Client: Here are the sequences. The target is a clan AA aspartic protease from an unclassified Oscillatoria: MNIAEREVLRENSQSQAIRVPVKLTNTLDEYFVEQGQLDPSQIHIYETEAKVDRSTVYTILPREVMQTLDLMIRSQRPVIIWDDGKQQIADFSESFKIELLGRQTGMGAIVLGDEVVLGRIALELLDLVVDEENRQVITNPAHPNGPVFRI

Client: The binder is an antibody Fv, numbered sequentially along each chain, HC then LC: VH: QVQLVQSGAEVKKPGASVKVSCKASGYTFTEYGMNWVRQATGQGLEWMGGMHLELGYLGYAQKFQGRVTMTTNTAISTAYMELSSLRSEDTAVYYCVRGGASSSSGEPKPMMDPWGQGTLVTVSS VL: QSVLTQPPSASGTPGQRVTISCSGSSSNFGRLVISWYQQLPGTAPKLLIYSNNKRASGVPDRFSGSKSGTSASLAIGGLQSEDEADYYCAAILSSSNRELVFGGGTRLTVL

The predicted pose of the binder on its target:
């Protein structure tokens, strides 16, 4: 495979990234508003087109997004970066609210990279599926009236 | 009745650390936040930091970041504030103060109520 | 630098109405939620007013709070000698990740 063929495959892979509009909200801000300690206009919110990557477990947030949401670091997690396969330690954020496609849930995220990435946990908690043919994320068609979980 | 009872007065030398305790009673300790506020003699109130175990919240005022540590022992309903690298300007009364409840009713509710009796920490050479 | 500014002192005579102001930068003050605390001599502070204008439990109705876009006020009607105390306004700052700040305090003297 020559250099030109590798560049075409790389460009096609990047152009095929599945993305979905998401709204991220600081839930501690919502708590303080409900307690009468913060004005609702001060709730930290971030909206973006998130990348969907079923090869990752956790949601991934860039550090600047974590800072925009005014989130704290709660722990560290061992992660493996695909490029070199070596285990690294990454910061893990406090929980925040994620909303997309009329559904919402709470979760923390790995603080890494330069874009918001939704992994398998987000898809499972929101009961969403990847529609590979149309390169989109949809609500699970088996559960048209909202999330359903097998326990 | 809700009470916060703090440890007794302390005298420390510059460079030492102090750890003040605050024992809570009359409510479920983990359901409410806890804050620490200090007041130098003849001066105003200064918030140092706060925490809430059930909400997973822990925050320190920027001025104290790196010198203050706030912890708890839930088995005995006690909160602790530790301040390191003490200086003479750290001479103050230190208060613990109950924060907000973990559950919301949708109505505004008071927080920073009640206050402990205060602990005088004197830093002198 | 203080985010919340209070006059350092105030005075009144028994039966009068006194107000204590709390102000901040004009661009941010309107978004703050103000609380007020009373500190009697030699005691811990006590919550008086929260959520701008709500009285804490056990606080007499002669204490009231109000807020505009540029300032907040604590009003004390029917002033009594036991109201001689230091009074602090406070707010949570959004820019400092929920850091609570106090005003510099106002010492009220009852003449």
């Amino acid at each position: 495979m020559n250099i030109a063929e590798r560049e075409v495959l790389r460009e096609n892979s990047q152009s095929q990234a599945i993305r979905v509009p998401v709204k991220l909200t600081n839930t501690l801000d919502e708590y303080f508003v409900e307690q009468g300690q913060l004005d609702p206009s001060q709730i930290h919110i971030y909206e973006t087109e998130a990348k969907v990557d079923r090869s990752t477990v956790y949601t991934i947030l860039p550090r600047e997004v974590m800072q925009t949401l005014d989130l704290m670091i709660r722990s560290q997690r061992p992660v493996i970066i695909w490029d070199d396969g070596k285990q690294q330690i990454a910061d893990f954020s406090e929980s925040f609210k994620i909303e997309l496609l009329g559904r919402q849930t709470g979760m923390g995220a790995i603080v890494l990279g330069d874009e918001v990435v939704l992994g398998r946990i987000a898809l499972e908690l929101l009961d969403l599926v990847v529609d590979e043919e149309n390169r989109q994320v949809i609500t699970n068609p088996a559960h048209p009236n909202g999330p359903v979980f097998r326990i | 009745q809700v009470q916060l009872v703090q440890s007794g007065a302390e005298v420390k030398k510059p460079g030492a650390s102090v750890k003040v305790s605050c024992k809570a009673s009359g409510y479920t300790f983990t359901e409410y936040g806890m804050n620490w506020v200090r007041q130098a003699t003849g001066q105003g109130l200064e918030w140092m930091g706060g925490m809430h175990l059930e909400l997973g919240y822990l925050g320190y005022a920027q001025k104290f970041q790196g010198r203050v540590t706030m912890t708890t022992n839930t088995a005995i309903s006690t909160a602790y504030m530790e301040l390191s690298s003490l200086r003479s300007e750290d001479t103050a009364v230190y208060y613990c103060v109950r924060g907000g409840a973990s559950s919301s009713s949708g109505e505004p509710k008071p927080m920073m109520d009640p206050w402990g009796q205060g602990t005088l920490v004197t830093v002198s050479s | 630098q203080s985010v919340l500014t209070q006059p350092p002192s105030a005075s009144g005579t028994p039966g009068q109405r006194v107000t204590i102001s709390c102000s901040g930068s004009s661009s941010n003050f309107g978004r703050l939620v103000i609380s007020w605390y009373q500190q009697l001599p030699g005691t811990a502070p006590k919550l008086l007013i929260y959520s701008n204008n709500k009285r804490a439990s056990g606080v007499p109705d002669r204490f009231s709070g109000s807020k505009s876009g540029t300032s907040a006020s604590l009003a004390i009607g029917g002033l009594q000698s036991e109201d001689e105390a230091d009074y602090y306004c406070a707010a949570i700052l959004s820019s400092s990740n929920r850091e609570l700040v106090f005003g510099g305090g106002t010492r009220l003297t009852v003449l």

Client: Which part of the target matters here?

Consultant: A helical stretch holding L28, D29, Y31, F32, E34 and Q35, the loop G36 to D39, then S41, Q42 and H44, with N26, D70 to M72, R74 and E94 alongside. It mixes greasy and aromatic side chains with many acids. Everything said about binding here is inferred from computed structures; nothing has been measured. The starting binder, our first baseline, has no reliably predicted pose.

Client: First step: HC Y57→H (CDR-H2) + HC K109→R (CDR-H3) + LC L32→I (CDR-L1). Does it raise predicted binding?

Consultant: It doesn't; predicted binding is lower, and the baseline stays. Histidine is a smaller, more polar ring than tyrosine, while the other two edits are conservative. Neither version has a trustworthy pose, so contacts can't explain the drop or assign it to one edit.

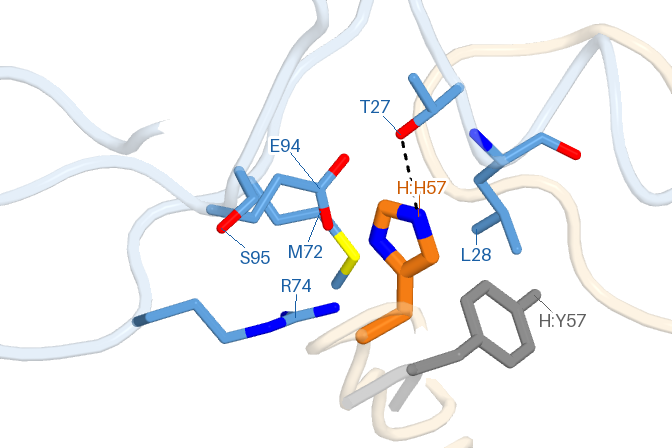
HC Y57→H, old side chain gray, new one orange, with target residues including L28, M72 and E94 in blue. Dashes in these pictures mark polar contacts in a single prediction; the description keeps to bonds found in a majority of the models.

Client: Next, HC L55→N (CDR-H2) + HC S104→V (CDR-H3). Favourable or unfavourable?

Consultant: Unfavourable, by prediction, so neither edit is kept. One swaps a greasy side chain for a polar one; the other does the reverse. With no dependable pose before or after, the cause stays open.

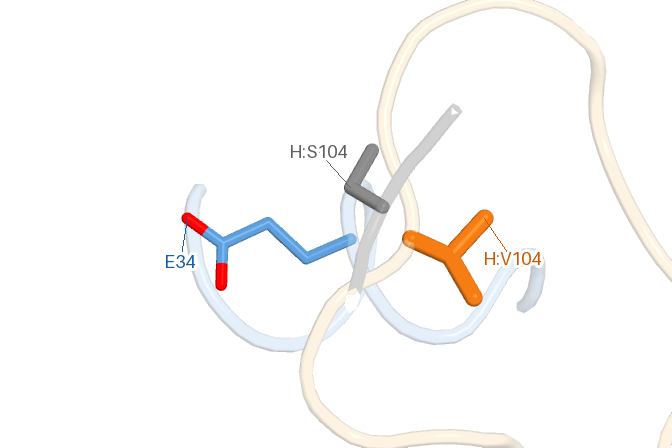
HC S104→V near target E34, with the old binder laid onto the new pose.

Client: Imagine a binder that differs from the baseline only by HC L55→P (CDR-H2) + HC A101→L (CDR-H3). How would its affinity compare?

Consultant: Lower predicted affinity than the baseline, which is unchanged. Position 55 loses leucine's flexible chain, and position 101 gains bulk. Again, no pose is firm enough to say which matters.

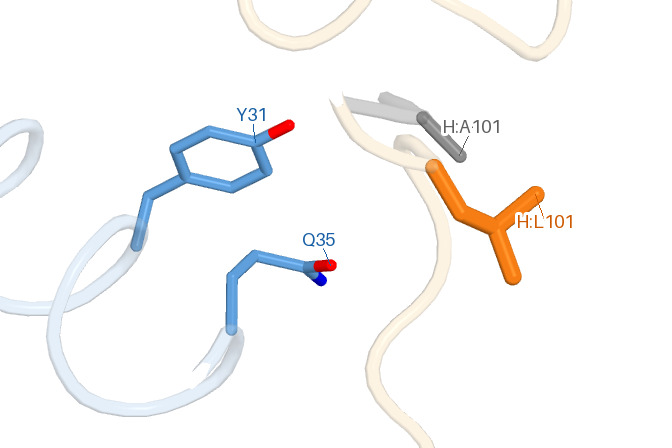
HC A101→L, with target Y31 and Q35.

Client: Take HC L55→I + HC L58→Y (both CDR-H2) + LC S94→H (CDR-L3). Is this variant predicted to bind more strongly?

Consultant: No, it appears comparable, and the edits are not carried forward. This variant does get a readable pose: I55 lies against target Y31, Y58 grazes R74, and H94 makes slight contact with L38, H44 and D70. The baseline offers no pose for comparison, so those contacts can't be called gains.

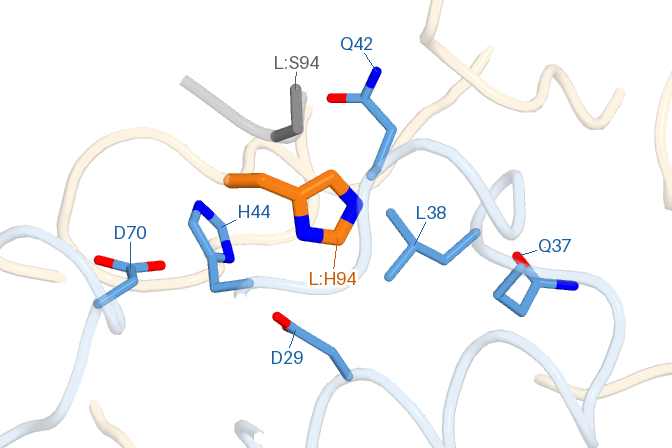
LC S94→H, with target residues including L38, H44 and D70.

Client: Now HC Y57→F (CDR-H2) + HC G106→I (CDR-H3). Does that raise predicted binding?

Consultant: It doesn't; it lowers it, and the baseline holds. Phenylalanine keeps tyrosine's ring but drops the hydroxyl, while isoleucine adds greasy bulk where glycine has no side chain. Either could matter, but neither version has a pose that would show it.

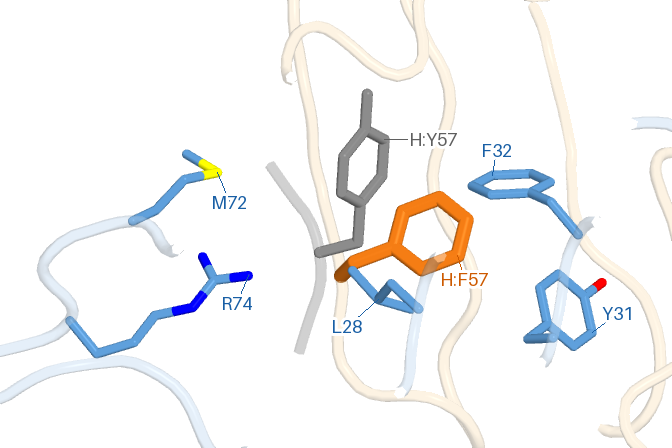
HC Y57→F, with target residues including L28, Y31 and F32.

Client: HC G56→I (CDR-H2) + LC I92→R (CDR-L3): favourable or unfavourable?

Consultant: Favourable, by prediction, so both edits join the baseline. I56 has no lasting target contact, but R92 rests against target F32 and Q37. A long, charged side chain plausibly suits that mixed aromatic and polar spot better than isoleucine, though the pair is only tested together.

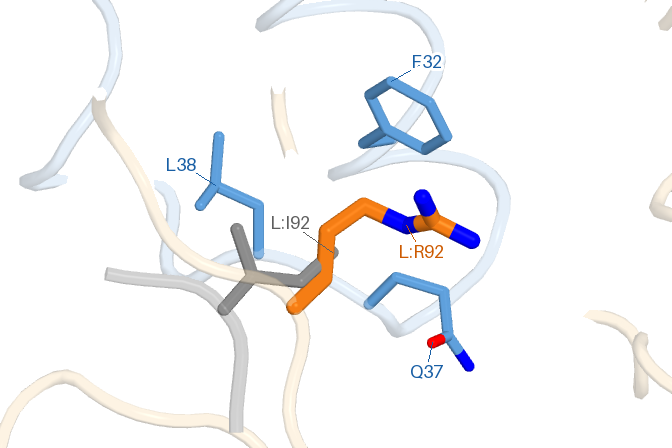
LC I92→R, with target F32, Q37 and L38.

Client: Imagine this baseline changed only by HC Y57→I (CDR-H2) + HC S103→L (CDR-H3) + LC R92→P (CDR-L3). How does its affinity compare?

Consultant: Much lower predicted affinity; all three edits are dropped. In the baseline, Y57 covers target L28 and F32, R92 covers F32 and Q37, and S103 has no steady partner. The variant has no reliable pose. Losing an aromatic ring and a positive charge together may explain that, but the shares can't be separated.

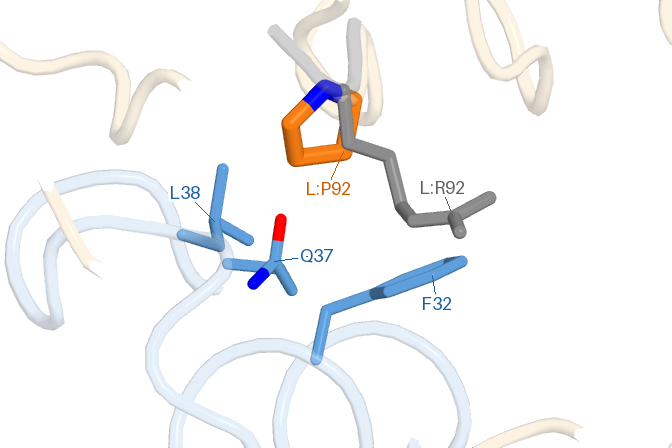
LC R92→P, with target F32, Q37 and L38.

Client: HC P108→G (CDR-H3) + LC N97→P (CDR-L3). Is this variant predicted to bind more strongly?

Consultant: Yes, it appears to bind far more strongly, and both edits enter the baseline. Oddly, the edited positions lose contact: P108 sat against target G36 and N97 brushed M72, whereas G108 and P97 hold nothing steadily. The gains are nearby on LC, where R92 now hydrogen-bonds to Q37 and S96 to D70's side chain and backbone. Those polar links fit the result, but how the edits bring them about isn't shown.

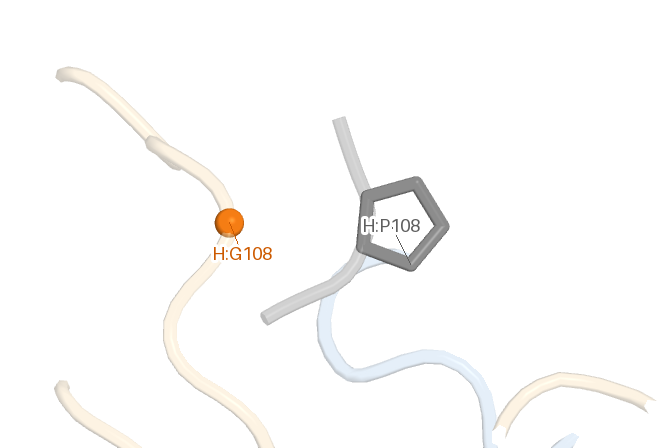
HC P108→G, with the old binder laid onto the new pose and no target residue close enough to be drawn.

Client: HC G33→A (CDR-H1) + HC P110→I (CDR-H3) + LC L93→N (CDR-L3). Does this raise predicted binding?

Consultant: It does, and all three edits are carried forward. Directly, little changes: G33 and L93 give up faint touches on target Y31 and L38, and I110 gains one on Q35. Elsewhere, LC S51 now hydrogen-bonds to G36's backbone and P97 settles on D29 and F32, while HC Y57 and M111 lose F32 and M111 also loses Q35. The LC gains may outweigh the HC losses.

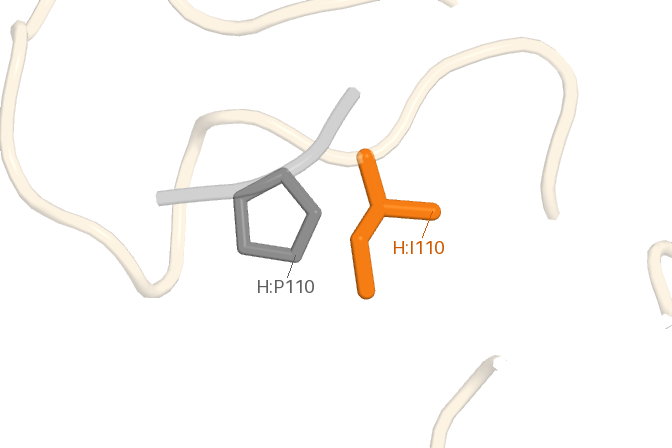
HC P110→I, with no target residue close enough to be drawn.

Client: HC Y57→M (CDR-H2) + LC R92→F (CDR-L3): favourable or unfavourable?

Consultant: Strongly unfavourable, by prediction; the baseline stays. There, Y57 packs against target L28, while R92 covers F32 and Q37 and hydrogen-bonds to Q37. The variant has no dependable pose. Phenylalanine can't replace arginine's charge or hydrogen bond, a likely factor, though Y57→M may contribute.

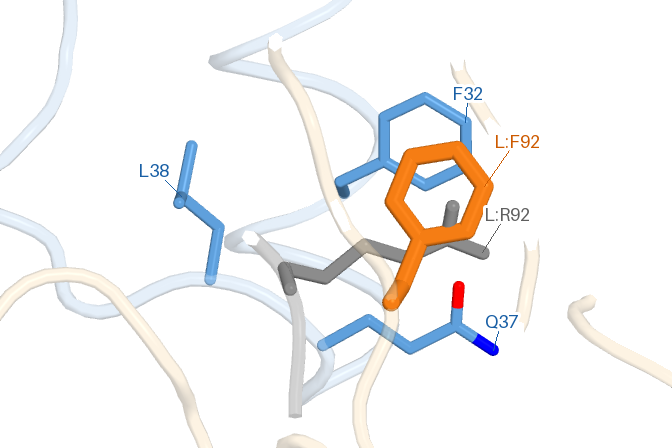
LC R92→F, with target F32, Q37 and L38.

Client: Imagine the baseline changed only by HC Y57→P (CDR-H2) + HC M111→Y (CDR-H3) + LC R31→D (CDR-L1). How does its affinity compare?

Consultant: Far lower predicted affinity, so nothing is kept. The baseline has Y57 on target L28, M111 on Q37 and R31 on Q42; the variant has no trustworthy pose. R31→D reverses a charge beside an acid-rich surface, which plausibly hurts, but three changes at once leave the blame shared.

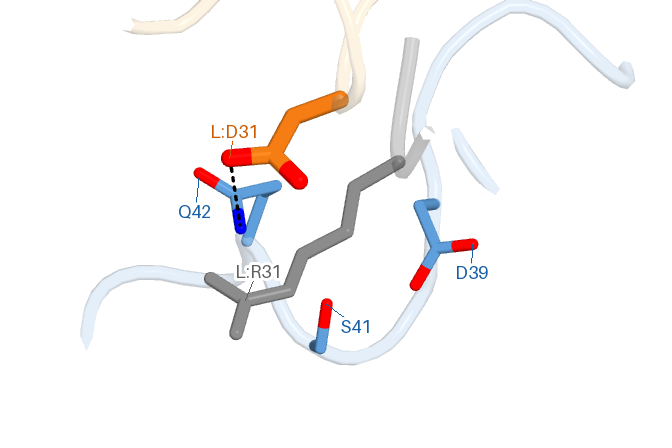
LC R31→D, with target D39, S41 and Q42.

Client: LC S51→D (CDR-L2) + LC R98→G (CDR-L3). Is this variant predicted to bind more strongly?

Consultant: No, it appears to bind much more weakly, and the baseline is unchanged. S51 hydrogen-bonds to G36's backbone. R98 does more: it packs on target L28 and M72, hydrogen-bonds to D70's backbone and forms a salt bridge with E94. Glycine has no side chain to do any of that, a probable reason the pose is lost, though S51→D is untested alone.

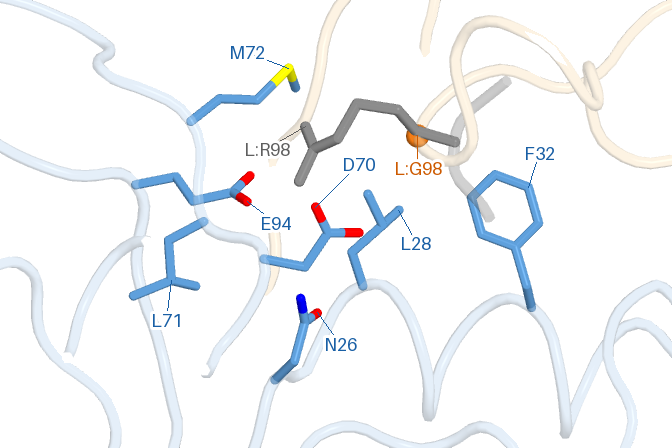
LC R98→G, with target residues including L28, D70, M72 and E94.

Client: HC A101→E (CDR-H3) + LC S94→Y (CDR-L3). Does it raise predicted binding?

Consultant: It doesn't; it lowers it greatly, and both edits are dropped. The backbone hydrogen bond at HC 101 moves from target Y31 to Q35, and Y94 packs on Q42 where S94 only grazed Q42 and H44. LC V33 reaches D39, and S96 now bonds to D70 through its backbone too. Against that, P97 leaves D29 and F32, and S51's link to G36 becomes backbone to backbone. Losing P97's packing may outweigh the gains.

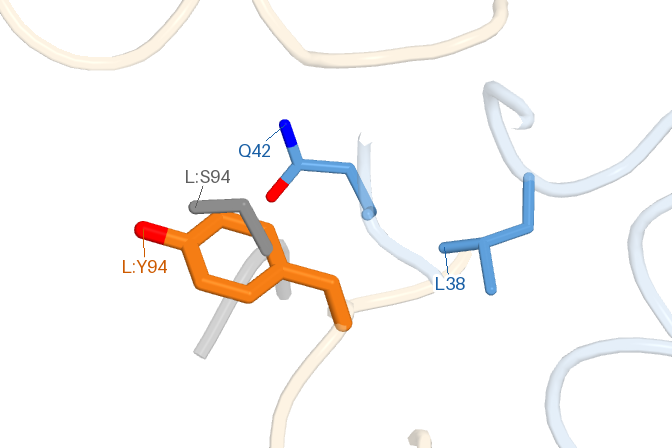
LC S94→Y, with target L38 and Q42.

Client: HC Y57→W (CDR-H2) + LC P97→N (CDR-L3): favourable or unfavourable?

Consultant: Unfavourable, by prediction, so the baseline stands. Yet W57 covers target L28, Y31 and F32, where Y57 covers only L28. N97 hydrogen-bonds to D29 and Q42's backbone and still packs on D29 and L38, but gives up F32 and H44. LC V33 gains D39, S51 bonds to G36 through its backbone, and S96 loses its hydrogen bond to D70. That loss may count, but the contacts don't fully explain the result.

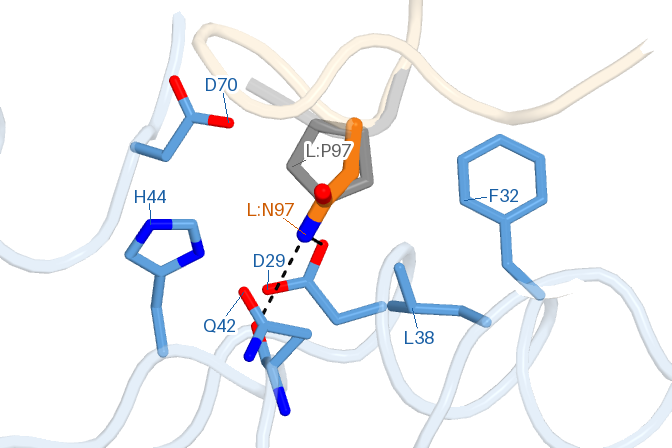
LC P97→N, with target residues including D29, F32, Q42 and D70.

Client: Imagine the baseline changed only by LC R92→Y + LC P97→I (both CDR-L3). How does its affinity compare?

Consultant: Much lower predicted affinity; neither edit is kept. R92 holds target F32 and Q37, and P97 packs on D29, F32, L38 and H44. The variant has no reliable pose. Tyrosine is aromatic and polar but lacks arginine's positive charge, a possible reason; the part played by isoleucine is unclear.

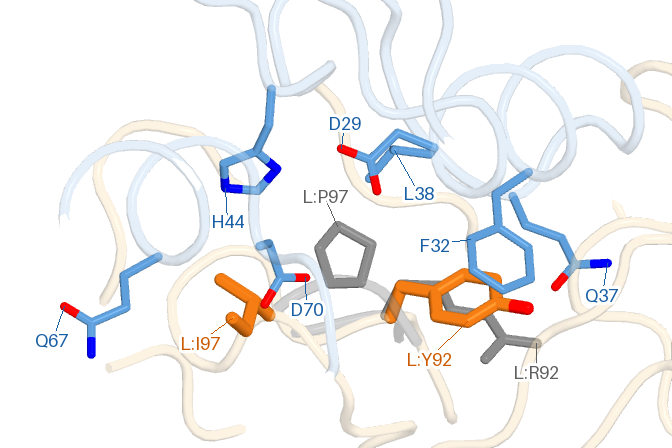
LC P97→I and R92→Y laid onto the earlier design's pose, with target residues including D29, F32, Q37 and H44.

Client: HC G100→N (CDR-H3) + LC R98→L (CDR-L3). Is this variant predicted to bind more strongly?

Consultant: No, it appears far weaker, and the baseline remains. G100's backbone hydrogen-bonds to target Y31, and R98 makes its salt bridge with E94 besides touching L28, M72 and D70. The variant's pose can't be trusted. Leucine can be greasy against L28 and M72 but can't pair with E94, which likely matters; asparagine's effect can't be separated.

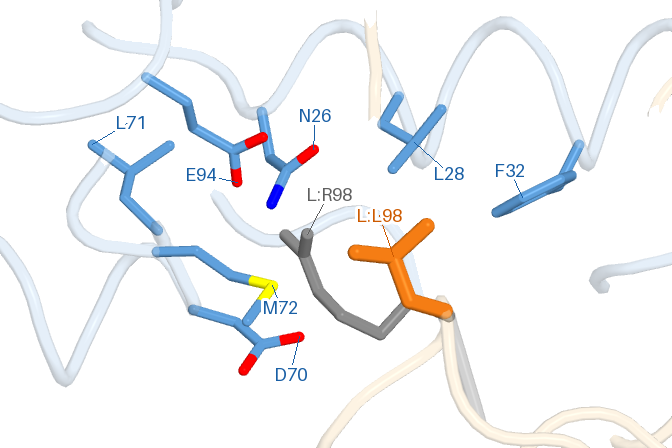
LC R98→L, with target residues including L28, D70, M72 and E94.

Client: LC S95→A + LC P97→E (both CDR-L3). Does this raise predicted binding?

Consultant: It doesn't; it lowers it sharply, and the baseline stays. S95's backbone hydrogen bond to target H44 disappears. E97 keeps L38 but sits near D29 and D70, so like charges probably repel. S51 and S96 also lose their hydrogen bonds to G36 and D70, while V33 gains D39.

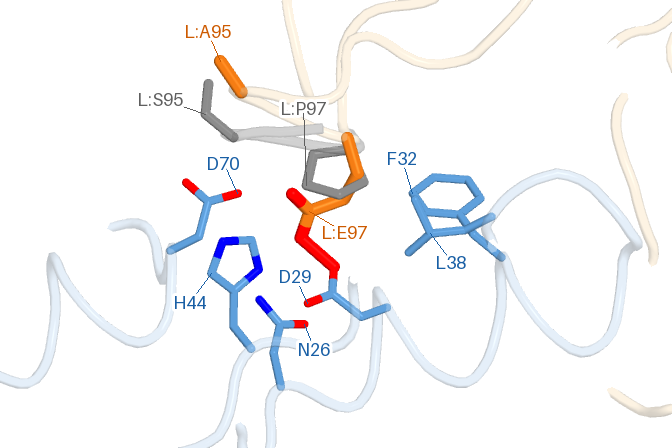
LC P97→E and S95→A, with target residues including D29, L38, H44 and D70.

Client: So which design ends up best?

Consultant: The baseline set by HC G33→A + HC P110→I + LC L93→N, which also carries HC G56→I, HC P108→G, LC I92→R and LC N97→P. It is predicted to bind far better than the start, with a confident modelled interface. HC then LC: VH: QVQLVQSGAEVKKPGASVKVSCKASGYTFTEYAMNWVRQATGQGLEWMGGMHLELIYLGYAQKFQGRVTMTTNTAISTAYMELSSLRSEDTAVYYCVRGGASSSSGEGKIMMDPWGQGTLVTVSS VL: QSVLTQPPSASGTPGQRVTISCSGSSSNFGRLVISWYQQLPGTAPKLLIYSNNKRASGVPDRFSGSKSGTSASLAIGGLQSEDEADYYCAARNSSSPRELVFGGGTRLTVL

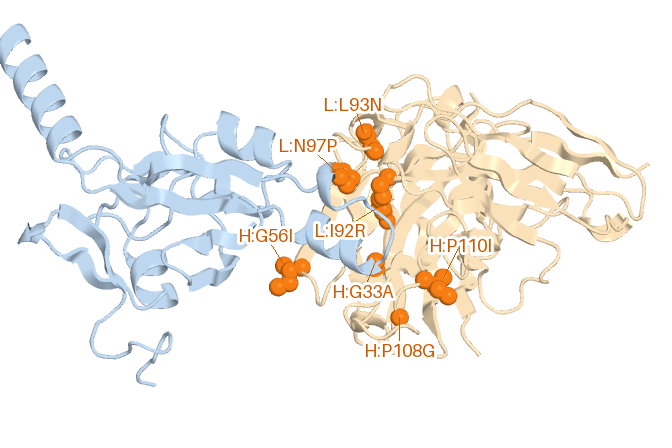
The whole final complex, target pale blue and binder pale orange, with side chains that differ from the start as orange spheres.

Client: What does this target want from a binder?

Consultant: The predictions favor an LC-led interface. At LC 92 and 98 they favor arginine: 92 serves target F32 and Q37, 98 serves E94, D70, L28 and M72, and every uncharged replacement tried falls, always with a partner edit. LC 97 favors proline against D29, F32, L38 and H44; asparagine, isoleucine and glutamate all do worse in combination, so greasiness alone isn't enough. Small polar serines suit LC 51 and 96, bonding to G36 and D70.

On HC, keep tyrosine at 57, over L28. Six replacements, aromatic ones included, all sit in weaker variants, though none is tested alone and no single property explains them. A greasy residue at 55 suits Y31: isoleucine looks neutral, asparagine and proline worse, all in combinations. Small residues at 100 and 101 let the backbone reach Y31.

Avoid adding acids: aspartate at LC 31 or 51 and glutamate at LC 97 or HC 101 each appear in much weaker variants, as expected beside D29, D39, D70 and E94, though other edits share the blame. And judge the whole interface, since the largest predicted gain comes with new contacts away from the edited residues.